Engineer: This site on a bacterial DUF1428 family protein mixes exposed methionines and aromatic rings with charged helix surfaces. How does a nanobody cover the greasy parts while satisfying the polar ones?

Target: MSQYFDAFVIPVPRANLETYKRISKEWGNAHLRHGALYFSDSISDDAKSGKITSFPQAVQLKDDEVIALGWVVYRNKEDRDRISKAVMEDPQLKESMDPSKMPFDGKRMFWGGFESIIGLAGGR

Starting nanobody: EVQLQASGGGLVQAGGSLRLSCAASRSILSFFTSGWYRQAPGKQRELVASISRDDSTDYPDSVKGRFAISRDNAENTVYLQMNSLKPEDTAVYYCNTKFFSSVEFWGQGTQVTVSS

A model of the two together, with the target as the first chain:
């Protein structure tokens, strides 16, 4: 059975990272409460601009921003569709859904779903 | 729970105007594409206005120039201004909002009746 992923790419002002982490944790916990298998969010460290394309170009990154890359893993697409709706209705996400408290420019973020074609796990 | 509440329907004479409102129970509209649809008896539901995250709008030819969609993110409300109404605009009007293809919310319909 193929797992399913949502990925987020978000330009986050460095000054807003504390607020962003708190909101990201709320989103992650909501996904896990509703049955997602995994949630992670990371900020860019080694994501250089390219001549044709790059992570900074994809979000029109400004000098005072970093790139957040978030992941949600689901058992399959059917679970993703159900869980995504449940998360949007989760009452514990009031702050995360308030546009006046958003610590980033929502117009420059993007999100998409991915069907896993290879799944390998490391470790012994 | 996310609820969309559509209001502002009613009876109006041809040539008149109405403004429909769609209030969301949560602050979700700034990230979503919102739209107004209508369904007359015996007809398929059809889109009459949409507004995207970047505030770009789209309308079918049948209402272009007469209908205007707008959004107030602070009030968490989407509007449809309907001008120069015709009897053929008579329908139940529905609002929706959606996040990509996987999350979609619909409001209850509001009746618009345009008398000749």
């Amino acid at each position: 059975m193929s797992q399913y992923f949502d990925a987020f790419v978000i330009p986050v002002p460095r000054a807003n990272l504390e607020t962003y982490k708190r909101i990201s944790k709320e989103w992650g916990n909501a996904h896990l409460r509703h049955g997602a298998l995994y949630f992670s969010d990371s900020i860019s460290d080694d994501a250089k601009s390219g001549k044709i394309t790059s992570f900074p170009q994809a979000v029109q990154l400004k000098d005072d921003e970093v790139i957040a890359l978030g992941w949600v893993v689901y058992r399959n697409k059917e679970d993703r569709d159900r869980i995504s709706k449940a998360v949007m209705e989760d009452p514990q996400l009031k702050e995360s859904m308030d546009p006046s408290k958003m610590p980033f420019d929502g117009k420059r973020m993007f999100w998409g779903g991915f069907e896993s074609i290879i799944g390998l796990a490391g470790g012994r | 729970e996310v609820q969309l509440q559509a209001s502002g329907g009613g009876l109006v004479q041809a040539g008149g105007s109405l403004r429909l409102s769609c209030a969301a129970s949560r602050s979700i509209l700034s990230f979503f594409t919102s739209g107004w649809y209508r369904q007359a008896p015996g007809k398929q539901r059809e889109l009459v206005a949409s507004i995207s995250r970047d505030d770009s709008t789209d309308y079918p030819d049948s209402v272009k120039g007469r209908f205007a969609i707008s959004r107030d993110n602070a009030e968490n409300t989407v509007y449809l201004q309907m001008n120069s109404l015709k009897p053929e605009d008579t329908a139940v009007y529905y609002c929706n909002t959606k996040f990509f293809s996987s999350v979609e919310f619909w409001g209850q319909g509001t009746q618009v009746t345009v008398s000749s």

Analyst: Initially, binder Phe32, Phe99 and Phe105 meet target Met88, while binder Arg26 hydrogen-bonds to the nearby backbone. Numbering is sequential along each chain, not an antibody scheme. All structures and binding changes here are computed, not measured. Each variant is compared with the template, the best design so far.

Engineer: What does Phe100Pro in CDR3 do?

Analyst: Predicted binding is weaker. Phe100 rests against target Trp111, and with proline no reliable pose emerges. Losing the ring or constraining the backbone could be responsible.

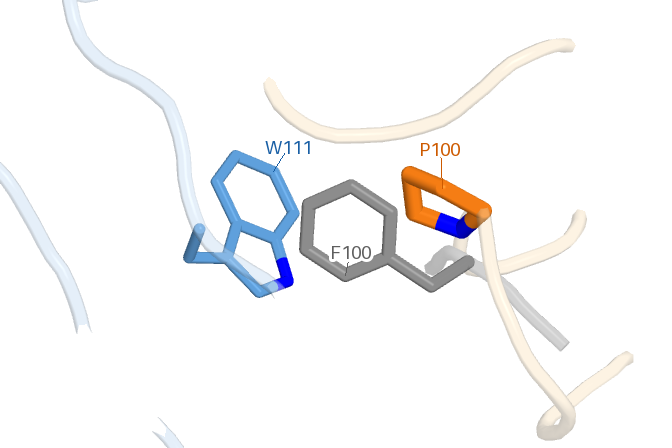
Phe100Pro beside target Trp111, with the old side chain gray, the new one orange and target residues blue. Dashes in these pictures mark polar contacts in a single prediction; only those that persist from model to model count as bonds in the text.

Engineer: And Arg53His in CDR2?

Analyst: It is expected to be a stronger binder, and becomes the template. Arginine hydrogen-bonds to the backbone of target Gly106. Histidine instead bonds to the backbone of target Met109 and lies against Lys107 and Trp111. A compact polar ring seems to offer both packing and bonding here.

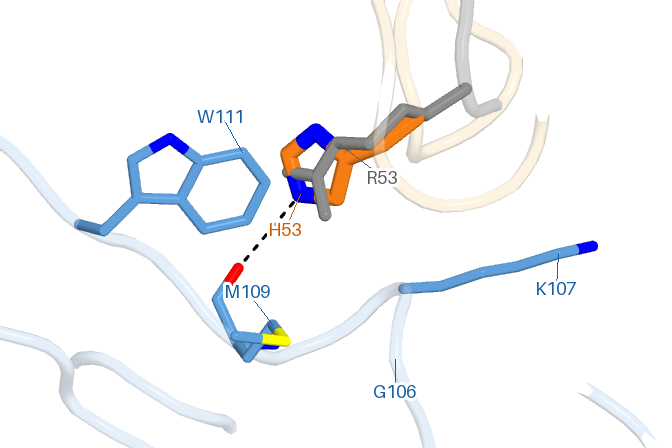
Arg53His with target Gly106, Lys107, Met109 and Trp111.

Engineer: How about Phe32Trp in CDR1 with Phe105His in CDR3?

Analyst: The predicted effect is strongly negative. The phenylalanines touch target Met88 and Glu89 respectively, and the variant has no dependable pose. Extra bulk at 32 or a smaller, polar ring at 105 might be the cause.

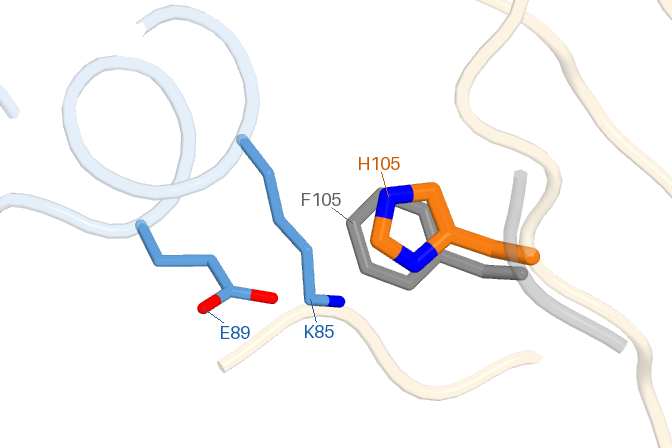
Phe105His with target Lys85 and Glu89.

Engineer: What about Phe99Tyr and Phe105Tyr in CDR3?

Analyst: The pair is computed to be favorable and is carried forward. Tyr99 stays against target Met88 and Trp111, while Tyr105 keeps its packing on target Glu89 and adds a hydrogen bond to it. That bond may help, though neither mutation is isolated.

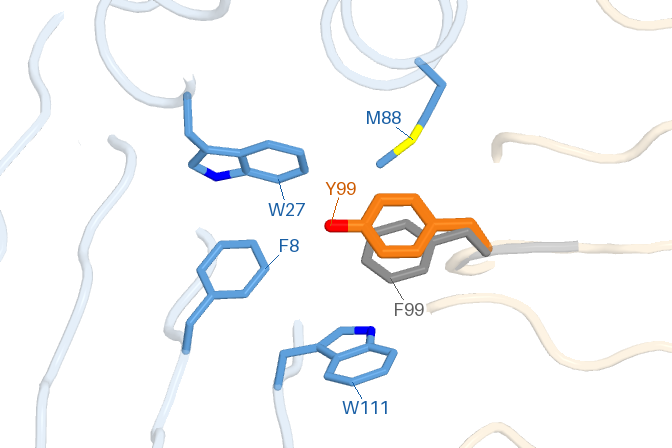
Phe99Tyr with target Phe8, Trp27, Met88 and Trp111.

Engineer: Phe32Met together with Ser102Lys in CDR3?

Analyst: Predicted binding is about the same, so the template stays. Met32 gives up the contact with target Met88. Lys102 still touches target Asp81 but lacks serine's hydrogen bond to target Ser84. New contacts elsewhere may compensate.

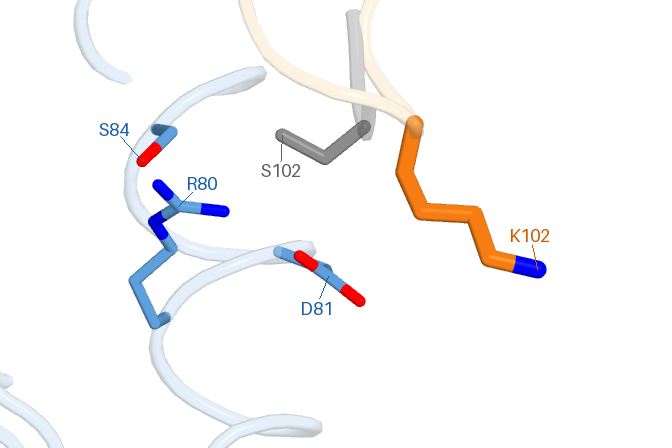
Ser102Lys with target Arg80, Asp81 and Ser84.

Engineer: What happens with Phe31Met in CDR1?

Analyst: The predicted effect is neutral, and it is not kept. The side chain moves from target Met102 and Met109 to Trp27 and Trp111, apparently trading one hydrophobic patch for another.

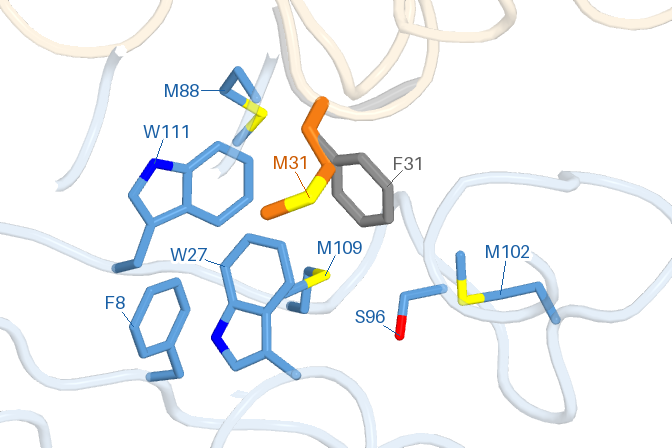
Phe31Met with target Trp27, Met102, Met109 and Trp111.

Engineer: And Asp55Tyr in CDR2?

Analyst: Expected affinity hardly moves, so Asp55 stays. Its salt bridge with target Lys107 gives way to tyrosine packing on that lysine, whose charged tip and hydrocarbon stem can suit either partner.

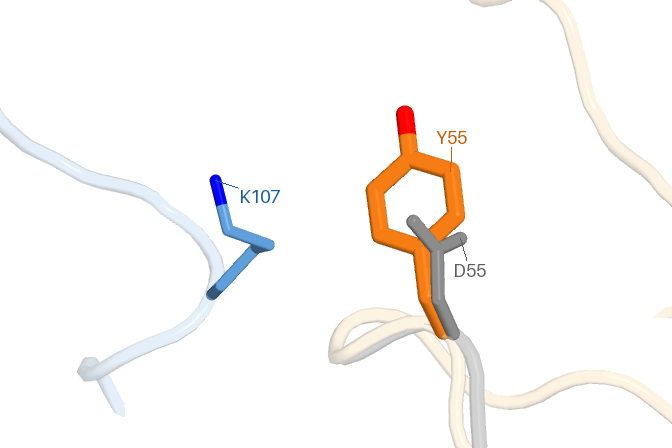
Asp55Tyr beside target Lys107.

Engineer: What if Ser102Lys comes with Tyr105Trp?

Analyst: Predicted binding is stronger, and both join the template. Trp105 keeps a hydrogen bond to target Glu89 and spreads across Lys85 and Met88. Lys102 loses the bond to target Ser84 and only grazes Asp81. The larger ring is the likelier contributor, but that is an inference.

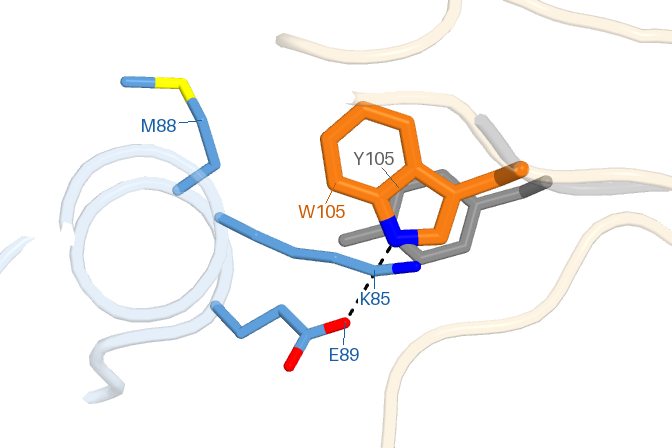
Tyr105Trp with target Lys85, Met88 and Glu89.

Engineer: Then Trp105Gln?

Analyst: It is expected to be a much weaker binder, and no convincing pose remains. Glutamine can donate hydrogen bonds, but presumably cannot replace the indole's broad cover of target Lys85 and Met88.

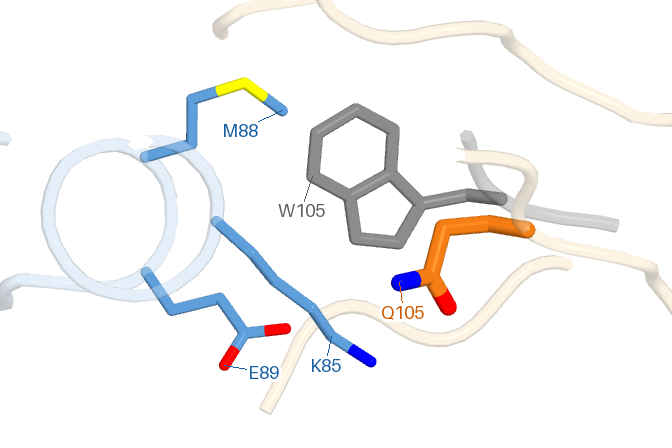
Trp105Gln with target Lys85, Met88 and Glu89.

Engineer: How does Ser27Gly in CDR1 fare with Phe100Tyr?

Analyst: The pair is expected to reduce affinity sharply. Binder position 27 only brushes the target either way. Tyr100 adds a hydrogen bond to target Asp6 but leaves Ser84, and the pose shifts, with binder Arg26, Ile28 and Phe31 shedding contacts. Either glycine's flexibility or the added hydroxyl could disturb the fit.

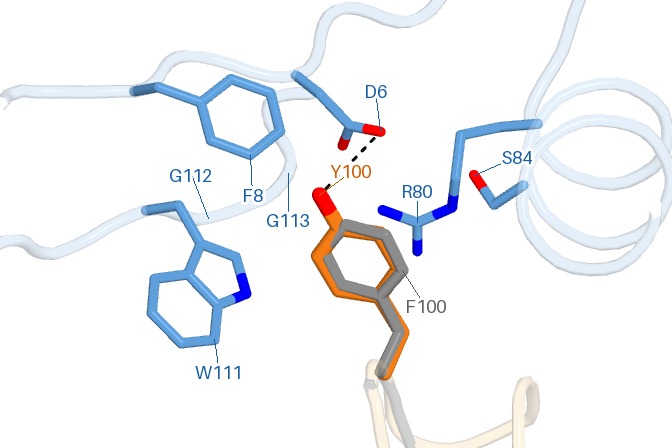
Phe100Tyr with target Asp6, Arg80, Ser84 and Trp111.

Engineer: Arg26Leu in CDR1 plus Trp105Phe?

Analyst: Predicted binding is far weaker. Arg26 hydrogen-bonds to the backbone of target Met88, Glu89 and Asp90, which leucine's side chain cannot do, and Leu26 scarcely reaches Met88. Phe105 still packs but has no donor for target Glu89. Both losses plausibly matter.

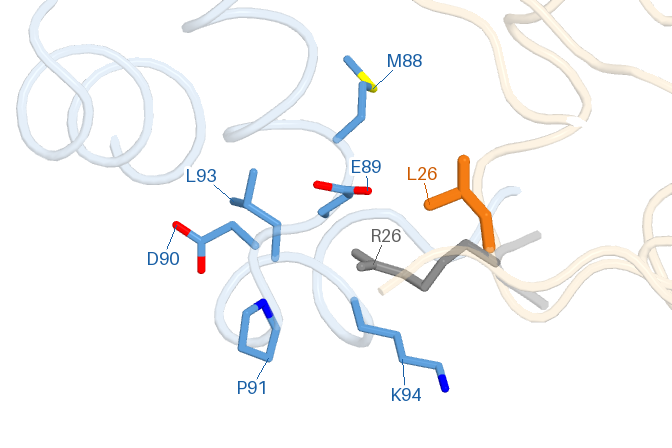
Arg26Leu with target Met88, Glu89, Asp90 and Lys94.

Engineer: What about Asp55Glu and Phe100Ile?

Analyst: They are computed to be unfavorable. Glu55 preserves the salt bridge with target Lys107. Ile100 touches target Arg80 and Asp81, abandoning Asp6, Ser84, Trp111 and Gly112. That suggests a branched side chain fills this site less well than a flat ring.

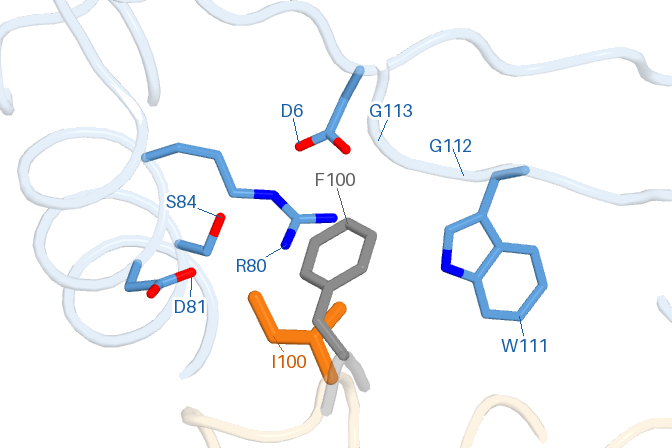
Phe100Ile with target Asp6, Arg80, Asp81 and Trp111.

Engineer: And Arg26Asp with Phe31Leu?

Analyst: The predicted effect is negative, and large. Asp26 makes no lasting contact, and its carboxylate would be a poor partner for the backbone carbonyls that arginine probably engages. Leu31 leaves target Pro99 and Gly106, only skimming Met97 and Trp111.

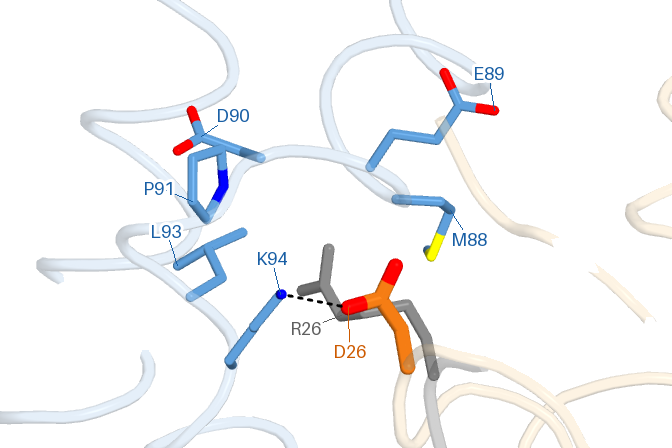
Arg26Asp with target Met88, Glu89, Asp90 and Lys94.

Engineer: Ile28Leu in CDR1 alongside His53Ser?

Analyst: This variant is expected to be a far weaker binder, and its placement is uncertain. In the template, Ile28 fits against target Met88 and Pro99, and His53 against target Lys107 and Trp111. Leucine branches differently and serine is much shorter, so either could spoil the packing.

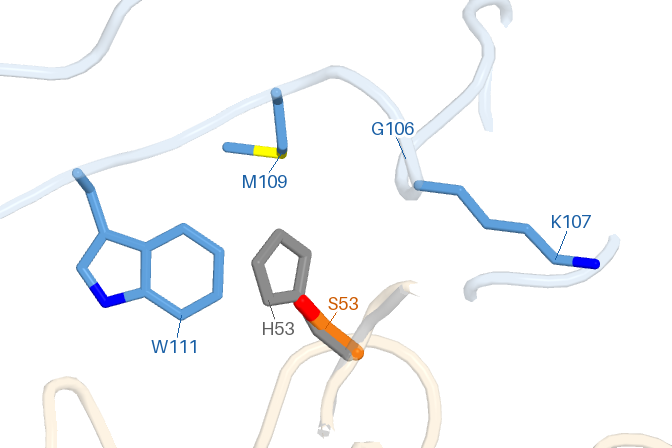
His53Ser, laid onto the template's pose, with target Lys107, Met109 and Trp111.

Engineer: What does Thr33Pro in CDR1 do with Trp105Phe?

Analyst: Together they are expected to reduce affinity. Pro33 reaches target Trp111, where threonine has no stable contact. Phe105 again packs without bonding to target Glu89. The lost bond may outweigh the new contact, or proline may strain the loop.

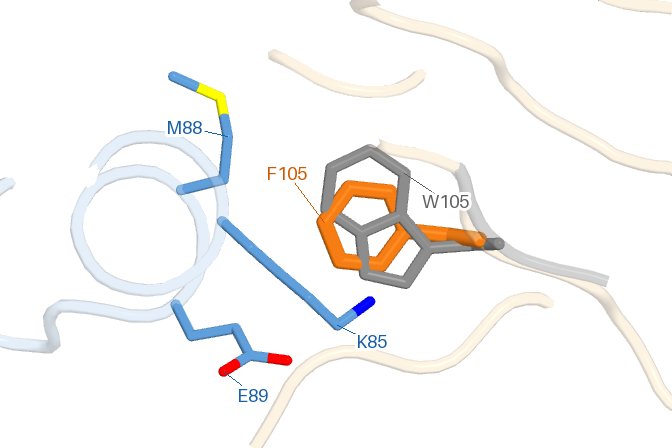
Trp105Phe with target Lys85, Met88 and Glu89.

Engineer: How about Asp54Glu and Asp55Ser in CDR2?

Analyst: The combination is computed to be highly unfavorable, leaving no trustworthy pose. Both aspartates contact target Lys107, Asp55 through a salt bridge. Since tyrosine is tolerated at 55, losing that charge alone seems insufficient. Serine's small size or the longer Glu54 may matter.

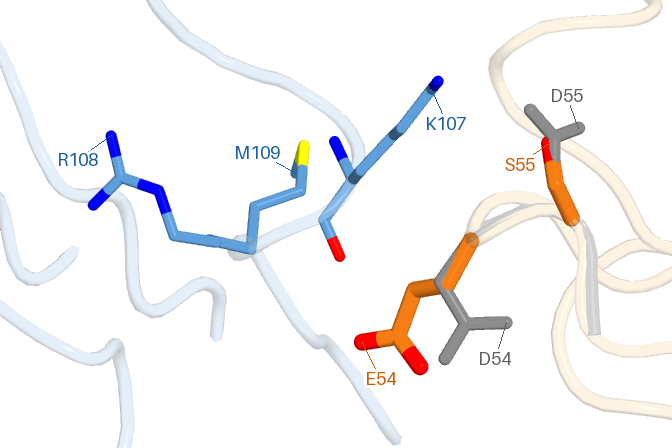
Asp54Glu and Asp55Ser, laid onto the template's pose, with target Lys107, Arg108 and Met109.

Engineer: Phe31Leu with Tyr99Phe?

Analyst: Predicted binding is weaker. Leu31 exchanges target Pro99 and Gly106 for Met102. Phe99 keeps target Phe8, Met88 and Trp111, but loses Ser84 and a backbone hydrogen bond with Trp111. The hydroxyl may help seat the residue, although Leu31 clouds the comparison.

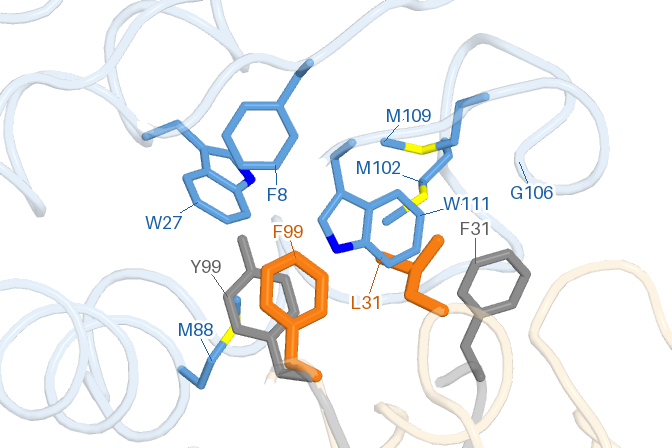
Tyr99Phe and Phe31Leu with target Phe8, Met88, Met102 and Trp111.

Engineer: And Phe31Tyr with Phe100Tyr?

Analyst: The predicted effect is negative. Tyr31 hydrogen-bonds to the backbone of target Met97, and Tyr100 to target Asp6, but binder Tyr99 loses its backbone bond with target Trp111. New hydrogen bonds may not repay the cost of stripping water from their partners and disturbing neighbors.

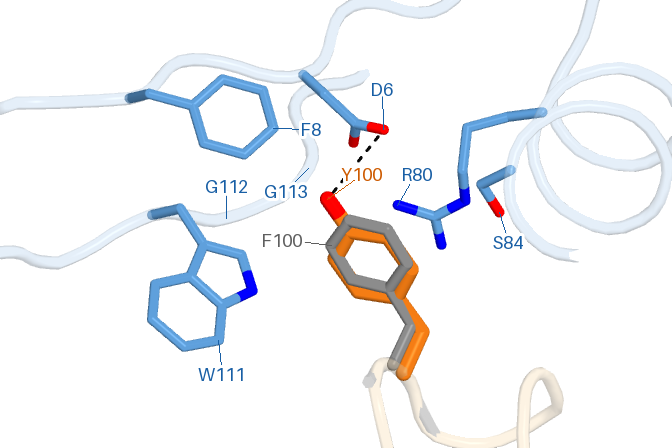
Phe100Tyr with target Asp6, Arg80, Trp111 and Gly112.

Engineer: What about Ser27Ala with Phe100Tyr?

Analyst: Predicted binding is much weaker. Ala27, like serine, makes only glancing contact. Tyr100 retains phenylalanine's packing and bonds to target Asp6, while binder Tyr99 again loses its backbone bond and binder Ile28 leaves target Pro99. These contacts do not fully explain so large a drop. Ser27 might help shape its loop.

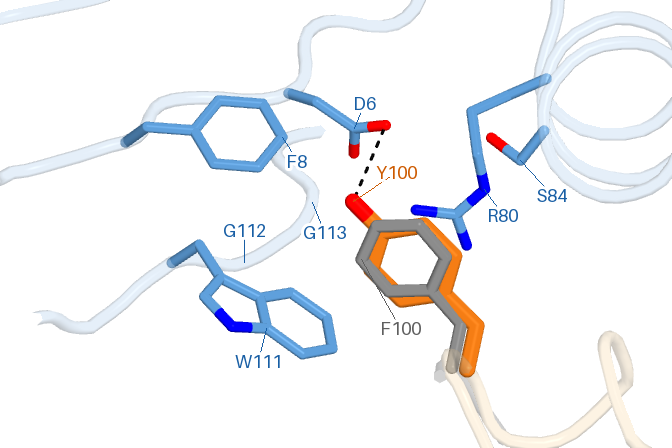
Phe100Tyr with target Asp6, Arg80, Ser84 and Trp111.

Engineer: Which design comes out best overall?

Analyst: The template carrying Arg53His, Phe99Tyr, Ser102Lys and Phe105Trp, the last reached by way of tyrosine. It is expected to be a far stronger binder than the start, and its interface is modelled with confidence.

Final nanobody: EVQLQASGGGLVQAGGSLRLSCAASRSILSFFTSGWYRQAPGKQRELVASISHDDSTDYPDSVKGRFAISRDNAENTVYLQMNSLKPEDTAVYYCNTKYFSKVEWWGQGTQVTVSS

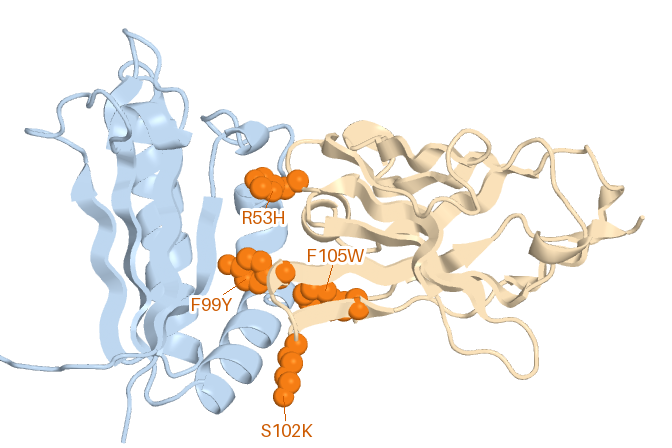
The final complex, with the target pale blue, the binder pale orange and side chains that differ from the start as orange spheres.

Engineer: So what does this target want from a binder?

Analyst: The predictions favor hydrophobic cover of target Met88 and Trp111, with well-placed hydrogen bonds around it. In CDR3, that means Tyr99 spanning both, Phe100 between target Arg80 and Trp111, and Trp105 covering target Lys85 and Met88 while bonding to Glu89. They also favor Arg26 reaching the target backbone, Ile28 and Phe32 against target Met88, and His53's compact polar ring beside target Trp111. Binder positions 31 and 55 look more forgiving, accepting methionine and tyrosine respectively.

They disfavor proline at 100 and glutamine at 105. On the less certain evidence of paired mutations, they also argue against replacing Arg26 or Ser27, shrinking His53, changing both CDR2 aspartates together, putting leucine at 31, removing the donor at 105, or using isoleucine or tyrosine at 100, even though that tyrosine gains a hydrogen bond.